Student: The target is large ribosomal subunit protein bL21 from Parvibaculum lavamentivorans: MFAVIRTGGKQYRVAKDDVLEVERNGGEAGDKIDLEVLMLGGEGGTLKVGAPLVDGAKVKAEIVEHTRGPKITIFKKRRRQNYRRKNGHRQDLMLVKILDIAG

The starting design is a 91-residue minibinder: GSEEERRRRERRVREIAERLREALKKADVSESWRKIFQGLIELMFENADNVAALKTTQEVFMFLVENSENESPAVKEMKKLLRELKEVLAQ

This is the structural model for those sequences.
Amino acid sequence: MFAVIRTGGKQYRVAKDDVLEVERNGGEAGDKIDLEVLMLGGEGGTLKVGAPLVDGAKVKAEIVEHTRGPKITIFKKRRRQNYRRKNGHRQDLMLVKILDIAG
Amino acid sequence: GSEEERRRRERRVREIAERLREALKKADVSESWRKIFQGLIELMFENADNVAALKTTQEVFMFLVENSENESPAVKEMKKLLRELKEVLAQ
């Protein structure tokens, strides 16, 4: 069984025990969270899609740790002095482990 | 009227689903991917009158096609058809 979830404006194909890096949601390491389900795929080839979310479907995950993405430098294209003084920016991310897919 | 617009949209959705089925037959994708895409096409037929379900189906279908990392001409045709579906559903 697998699911397609949406979090942080992005989609992910997940199965139980997968670990994925996503946008932070304000939770802390150790917290259990539910993720929005767009589609469930079953072993028998049965699919369920939402309109937009699959009713009664739950993907439970655990926040493993907070992480940060690769360091990036953000530039504004205009002639503005301030943009040259900005420090590098790293995305605030987190690792989550998929605990259960139900629905 | 609006009933005629609905029937026209449903016919267009079914036409796109048939073209997706044809393109998929030519695609060199794994059996597991083939089964997933076939299932999504069947959902298009089952939900041809349900715009909300079709919008989610289109979103998921496009994501999974891109996630398959297949760049063959048949898969590129499937992507083109899915963009066309998105336009049909936006009307």
């Amino acid at each position: 069984m697998f699911a397609v979830i949406r979090t942080g404006g992005k989609q992910y194909r997940v199965a139980k025990d997968d670990v994925l890096e996503v946008e932070r949601n304000g939770g802390e390491a150790g917290d259990k969270i539910d993720l929005e389900v767009l589609m469930l795929g079953g072993e028998g080839g049965t699919l369920k899609v939402g309109a937009p979310l699959v009713d009664g479907a739950k993907v439970k995950a655990e926040i493993v740790e907070h992480t940060r993405g690769p360091k990036i430098t953000i530039f504004k294209k205009r002639r503005r002095q301030n943009y040259r003084r900005k420090n590098g920016h790293r995305q605030d991310l987190m690792l989550v482990k998929i605990l259960d897919i139900a629905g | 009227g609006s009933e005629e617009e609905r029937r026209r949209r449903e016919r267009r959705v079914r036409e796109i689903a048939e073209r997706l089925r044809e393109a998929l037959k030519k695609a060199d994708v794994s059996e597991s991917w083939r089964k997933i895409f076939q299932g999504l096409i069947e959902l298009m037929f089952e939900n041809a009158d349900n715009v909300a379900a079709l919008k989610t189906t289109q979103e998921v279908f496009m994501f999974l096609v891109e996630n398959s990392e297949n760049e063959s001409p048949a898969v590129k045709e499937m992507k083109k058809l899915l963009r066309e579906l998105k336009e049909v559903l936006a009307q």

How does it sit?

Tutor: Its second and third helices lie against the target's strands and an adjoining loop. On helix 3, F63 rests on target V4, Q11, Y12 and R13, while V60 and L64 cover target V4 and M39. T56 hydrogen-bonds to the backbone of target G50, and E59 pairs with target R6. On helix 2, I36 meets target F2, and L40 and L43 meet target L47. Every structure and binding effect here comes from a computed prediction, not a measurement.

Student: With that design as the incumbent, would the binder replacement F63G leave binding unaffected?

Tutor: No, predicted binding drops. Glycine only grazes target Q11, and binder N67 loses its hydrogen bond to target R13. Removing the ring probably leaves a hollow over the strands.

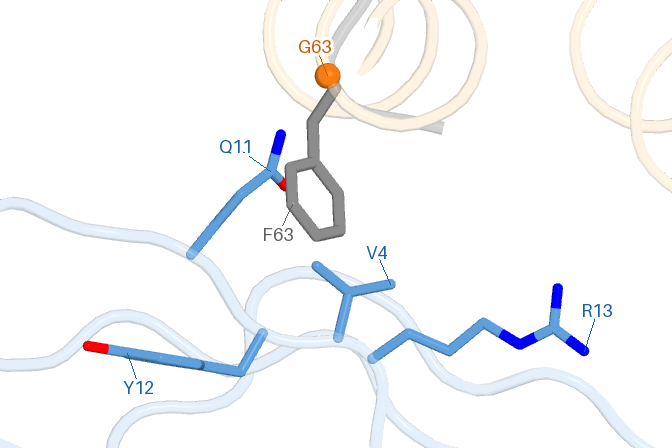
F63G beside target V4, Q11, Y12 and R13, with the old side chain gray, the new orange and target residues blue. In every panel, a dashed line is a polar contact in that particular model; the description keeps to bonds found in a majority of the models.

Student: True or false: L40F, A52L, A53L and F63D together bind less tightly than the incumbent.

Tutor: True, far less tightly in the prediction. No reliable pose emerges to show the new contacts. Crowding near target L47 and A51, or charge replacing the ring, could be responsible.

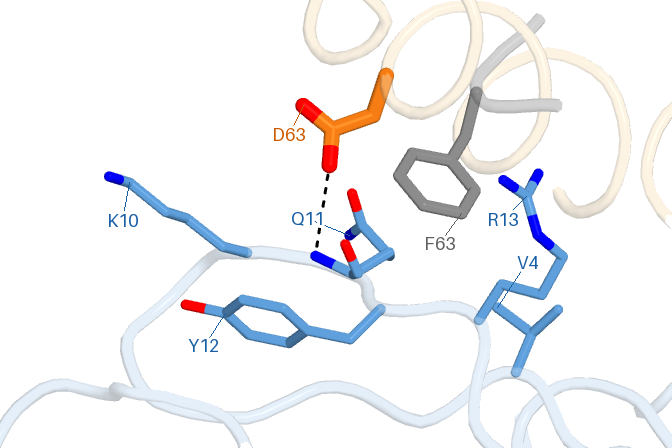
F63D with target V4, K10, Q11, Y12 and R13.

Student: Would L64V disrupt binding?

Tutor: Yes, severe disruption is predicted. Leucine covers target V4 and M39, whereas the variant cannot be placed confidently. Valine is shorter and less suited to helices, and either might matter.

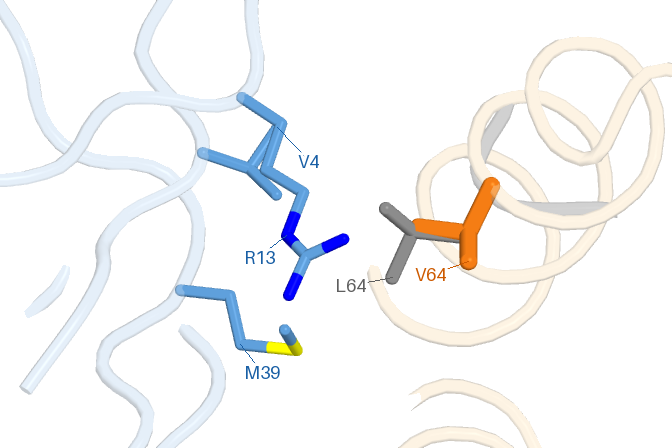
L64V with target V4, R13 and M39.

Student: Is it true that E59Y with F63D would leave binding unaffected?

Tutor: No, predicted binding falls sharply. Y59 gives up the salt bridge to target R6 and lies against target V4 and Q11. D63 pairs with target R13, but binder L64 leaves target V4 and M39. The new charge pair apparently cannot offset what is lost.

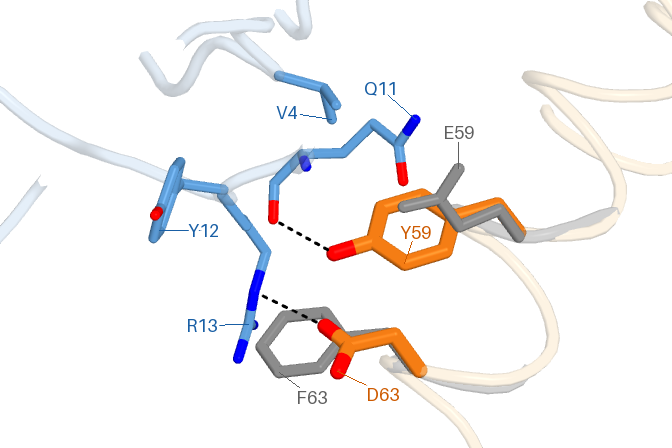
E59Y and F63D with target V4, Q11, Y12 and R13, the old binder overlaid on the new pose.

Student: True or false: combining K35N, L40I, L43E and T56N weakens binding.

Tutor: True, the expected loss is large, with no dependable pose. The incumbent's leucines cover target L47, and L43 also meets target V49, so glutamate may suit that oily patch poorly. This trial cannot single out one replacement.

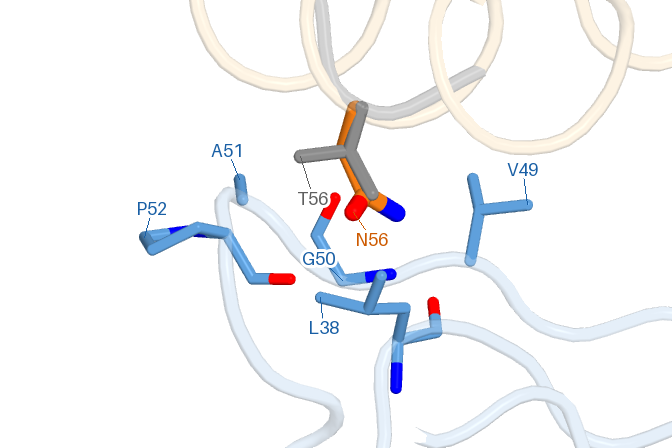
T56N overlaid on the earlier pose, with target L38, V49, G50, A51 and P52.

Student: Would E59H disrupt binding?

Tutor: No, modelled binding looks undisturbed. Histidine loses the salt bridge to target R6 but still hydrogen-bonds to target Q11 and leans against it. The bridge seems dispensable here, though the incumbent keeps E59.

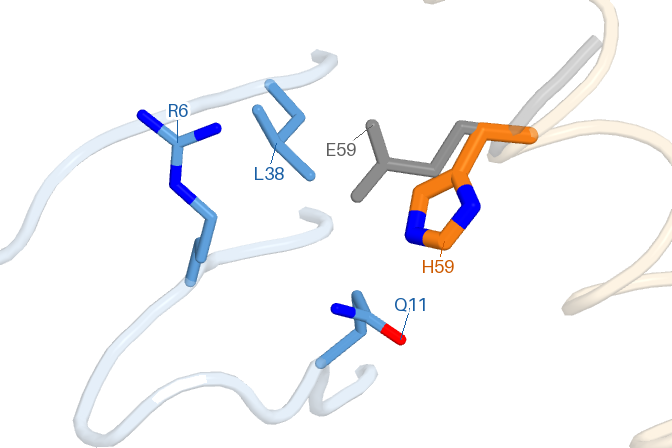
E59H with target R6, Q11 and L38.

Student: Would A53K leave binding unaffected?

Tutor: No, predicted binding rises, and this becomes the incumbent. Both side chains only brush target V49, G50 and A51, so the contacts do not explain the gain.

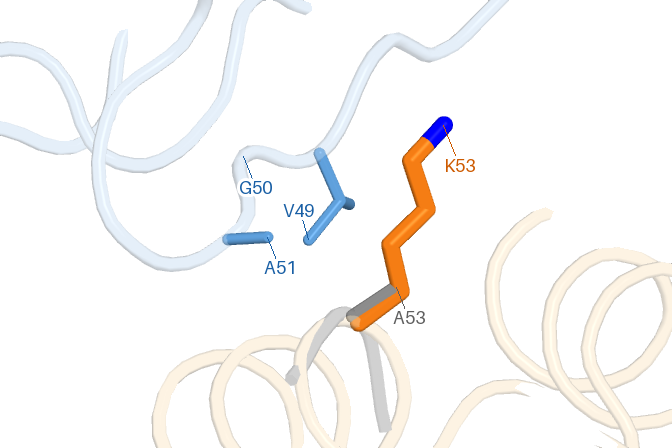
A53K with target V49, G50 and A51.

Student: True or false: adding T57I and N67E loosens binding.

Tutor: False; tighter binding is predicted, and both carry forward. I57 settles onto target V49, which threonine scarcely reached, and E67 turns a hydrogen bond with target R13 into a salt bridge. Hydrophobic contact, charge pairing or both could help.

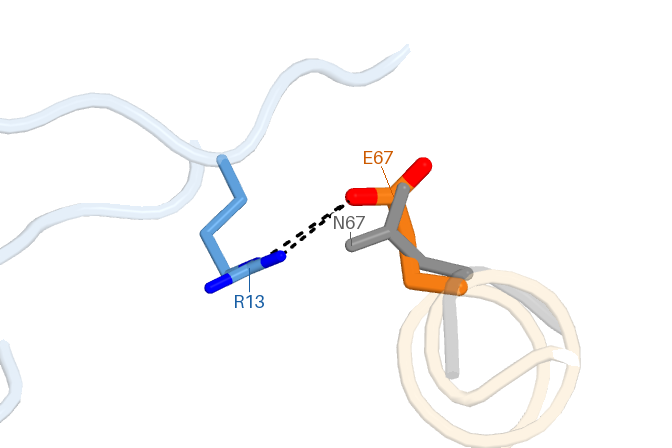
N67E with target R13.

Student: Would W33S with F63L disrupt binding?

Tutor: Yes, computed binding weakens. Serine gives up tryptophan's contact with target R13. L63 keeps target V4 and Q11 but loses Y12 and R13, and binder E59 loses its polar links. Leucine may substitute poorly for a flat ring, although serine could share the blame.

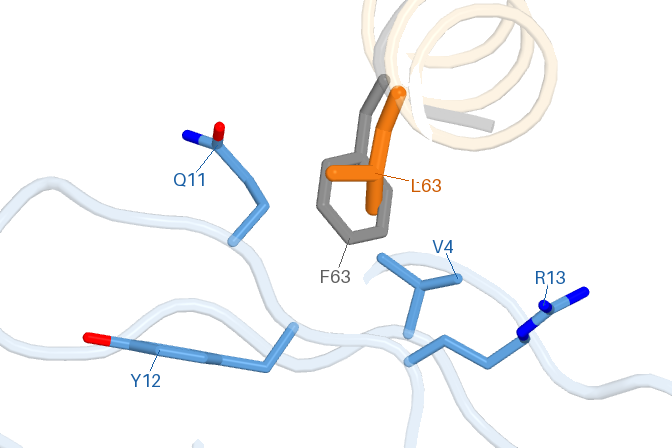
F63L with target V4, Q11, Y12 and R13.

Student: Is binding unaffected by T56V with F63N?

Tutor: No, it is expected to drop. Valine preserves much of threonine's packing but lacks the hydroxyl that bonds to target G50. N63 trades the ring's broad contact for a hydrogen bond to target Q11. Either loss could matter.

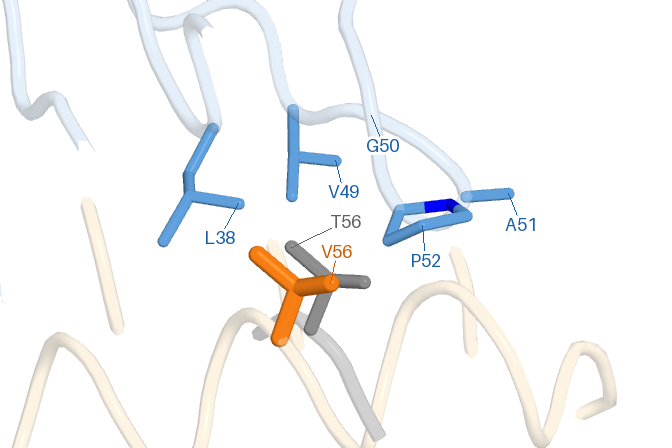
T56V with target L38, V49, G50, A51 and P52.

Student: True or false: the K53Y, F63I, L64F and E67S variant binds less tightly.

Tutor: True, by a wide predicted margin, and its placement is uncertain. It removes the ring at 63 and the charge facing target R13, while adding bulk near target V4 and M39. Their separate effects are unknown.

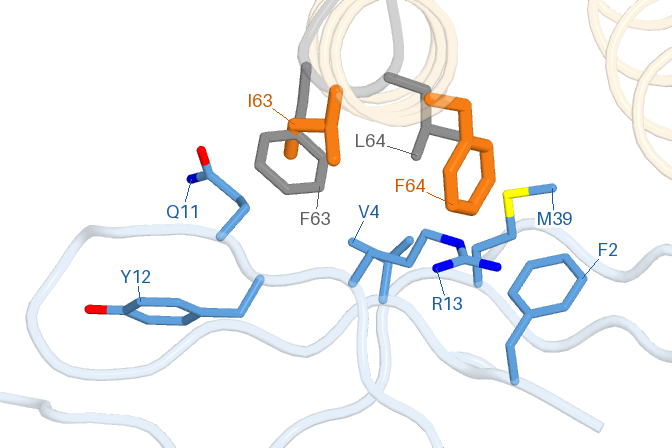
L64F and F63I with target F2, V4, Q11, Y12, R13 and M39.

Student: Would F63K alone disrupt binding?

Tutor: Yes, predicted binding is far weaker. Lysine touches target Q11 and bonds to its backbone, but abandons target V4, Y12 and R13. A flexible, positive side chain probably makes a poor substitute for a ring beside arginine.

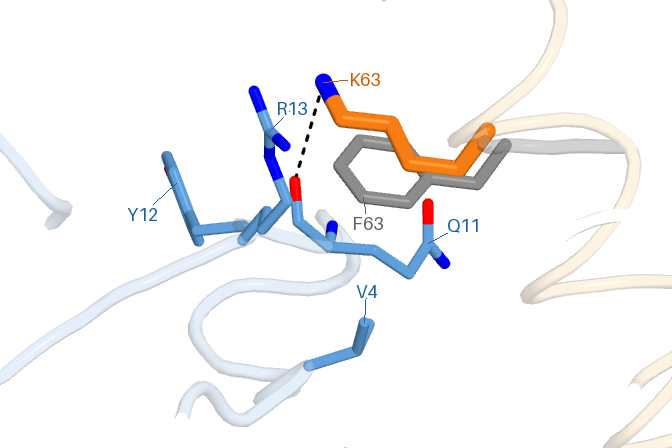
F63K with target V4, Q11, Y12 and R13.

Student: Would V29I, W33D, G39Q and N50Y together leave binding unchanged?

Tutor: No, modelled binding improves, and all four enter the incumbent. D33 exchanges packing on target R13 for a salt bridge. Q39 bonds to the backbone of target G45 and L47, where glycine hardly made contact. Y50 newly reaches target A51, while I29 makes no lasting contact. Binder K53 also gains a bond to target V49's backbone, though binder L64 leaves target V4 and M39. The credit belongs to the set.

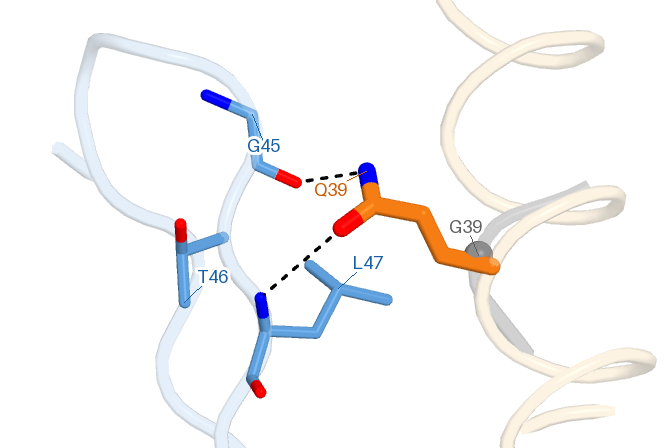
G39Q with target G45, T46 and L47.

Student: True or false: F63M with E67Q binds less tightly than this incumbent.

Tutor: True, according to the prediction. Methionine retains target V4 and Q11 but loses Y12 and R13, and neutral Q67 cannot form the salt bridge. Losing the ring, the charge or both may explain it.

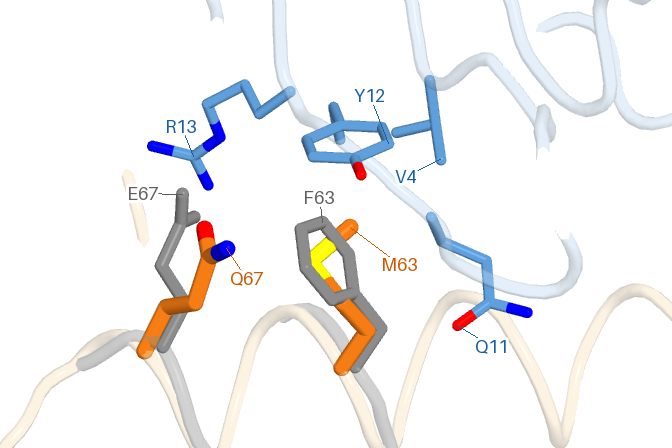
F63M and E67Q with target V4, Q11, Y12 and R13.

Student: Would I36Y disrupt binding?

Tutor: Yes, expected binding declines. Tyrosine keeps isoleucine's contact with target F2 and adds target G45 and L47, so the contacts offer no clear explanation. Its bulk may simply fit less comfortably.

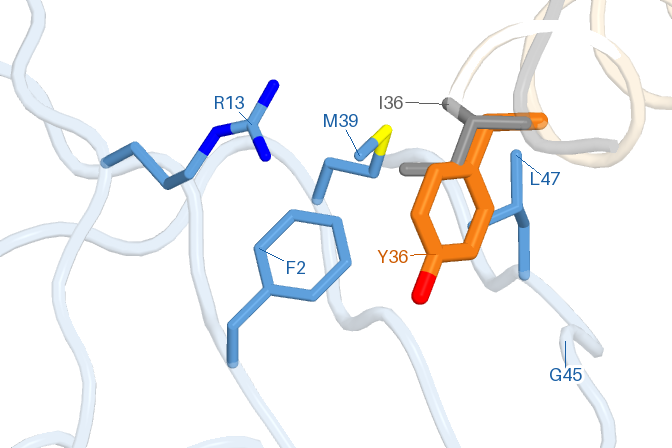
I36Y with target F2, R13, M39, G45 and L47.

Student: Is it true that I29V, Q39G, S68T and E69G together would leave binding unaffected?

Tutor: Yes, essentially unaffected in the prediction, so the incumbent stays. Binder positions 29, 68 and 69 make no consistent contact either way. Glycine loses the bonds to target G45 and L47, suggesting that they are not essential.

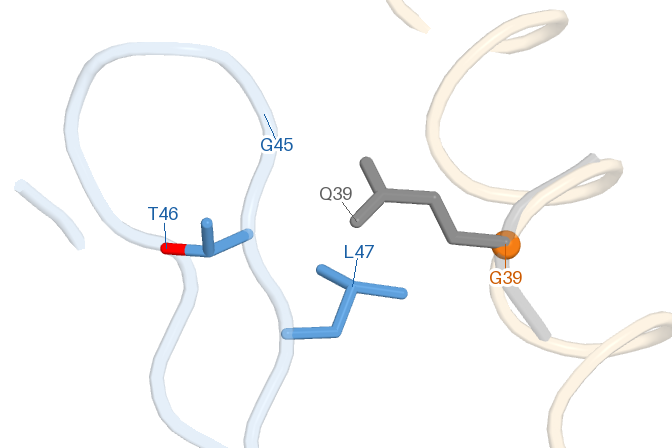
Q39G with target G45, T46 and L47.

Student: True or false: A52I weakens binding.

Tutor: False; computed binding is roughly equal, and A52 stays. Isoleucine rests on target A51, which alanine only skims, but that extra contact seems to add little.

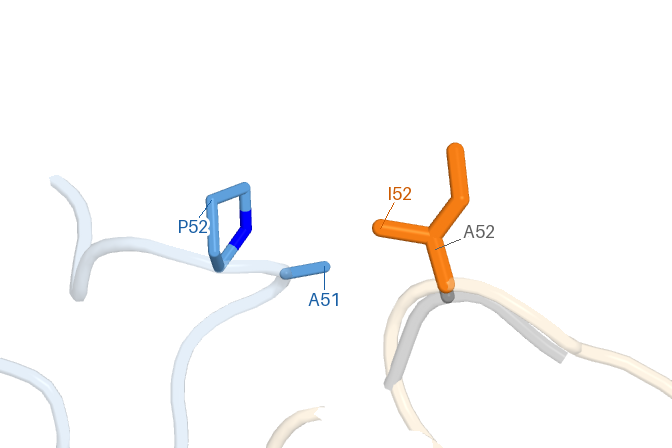
A52I with target A51 and P52.

Student: Would K53R with F63H disrupt binding?

Tutor: No, predicted binding holds about level, and neither is adopted. Arginine keeps lysine's contacts with target V49 and A51. Histidine loses target V4, Y12 and R13, but lies against Q11 and bonds to its backbone. A flat ring with a hydrogen bond may suffice, unless arginine is masking a loss.

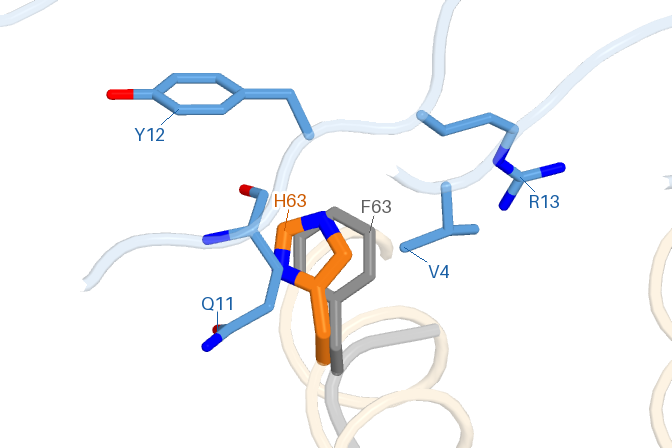
F63H with target V4, Q11, Y12 and R13.

Student: Would D33A leave binding unaffected?

Tutor: Yes, modelled binding is essentially unchanged, and D33 stays. Alanine loses the salt bridge to target R13, which may be redundant because binder E67 also pairs with that arginine.

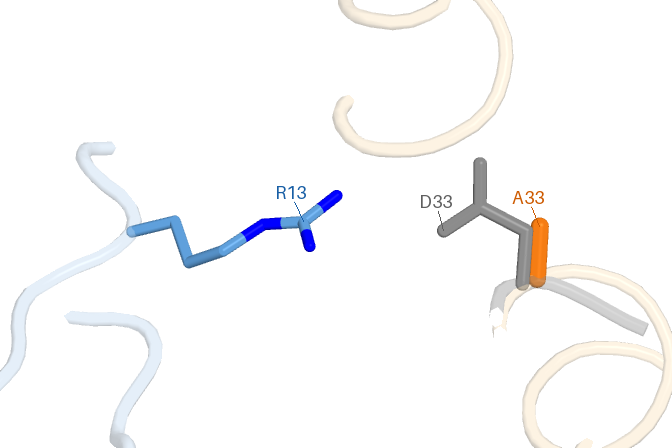
D33A with target R13.

Student: Which design is best overall?

Tutor: The incumbent carrying V29I, W33D, G39Q, N50Y, A53K, T57I and N67E. It is predicted to bind far better than the start, with a confidently modelled interface.

Its sequence is: GSEEERRRRERRVREIAERLREALKKADISESDRKIFQQLIELMFENADYVAKLKTIQEVFMFLVEESENESPAVKEMKKLLRELKEVLAQ

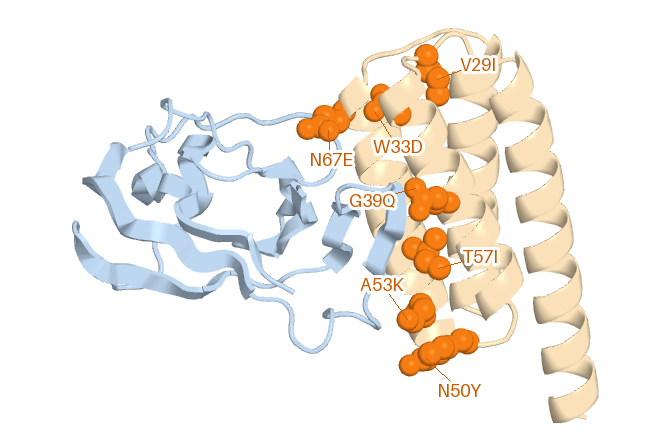
The whole final complex, with the target pale blue, the binder pale orange and side chains that differ from the start as orange spheres.

Student: What does this target want from a binder?

Tutor: The predictions favor a flat ring at binder position 63, where phenylalanine spans target V4, Q11, Y12 and R13. Only histidine, alongside K53R, holds level. Glycine and lysine lose ground alone, and the other substitutes do so in combinations.

Around that ring, the favored design places hydrophobic I36, L40, L43, I57 and V60 over the target's nonpolar strand residues, and T56 bonds to the backbone of target G50. The predictions also favor lysine over alanine at 53, and I57 together with an acidic E67 facing target R13. Y50 against target A51 is a plausible contributor, though never tested alone, while the polar links from binder D33 and Q39 and the salt bridge from E59 each look optional.

They argue against shortening binder L64 to valine, enlarging I36 to tyrosine, or putting a charge at 63. Extra contacts alone do not guarantee better predicted binding.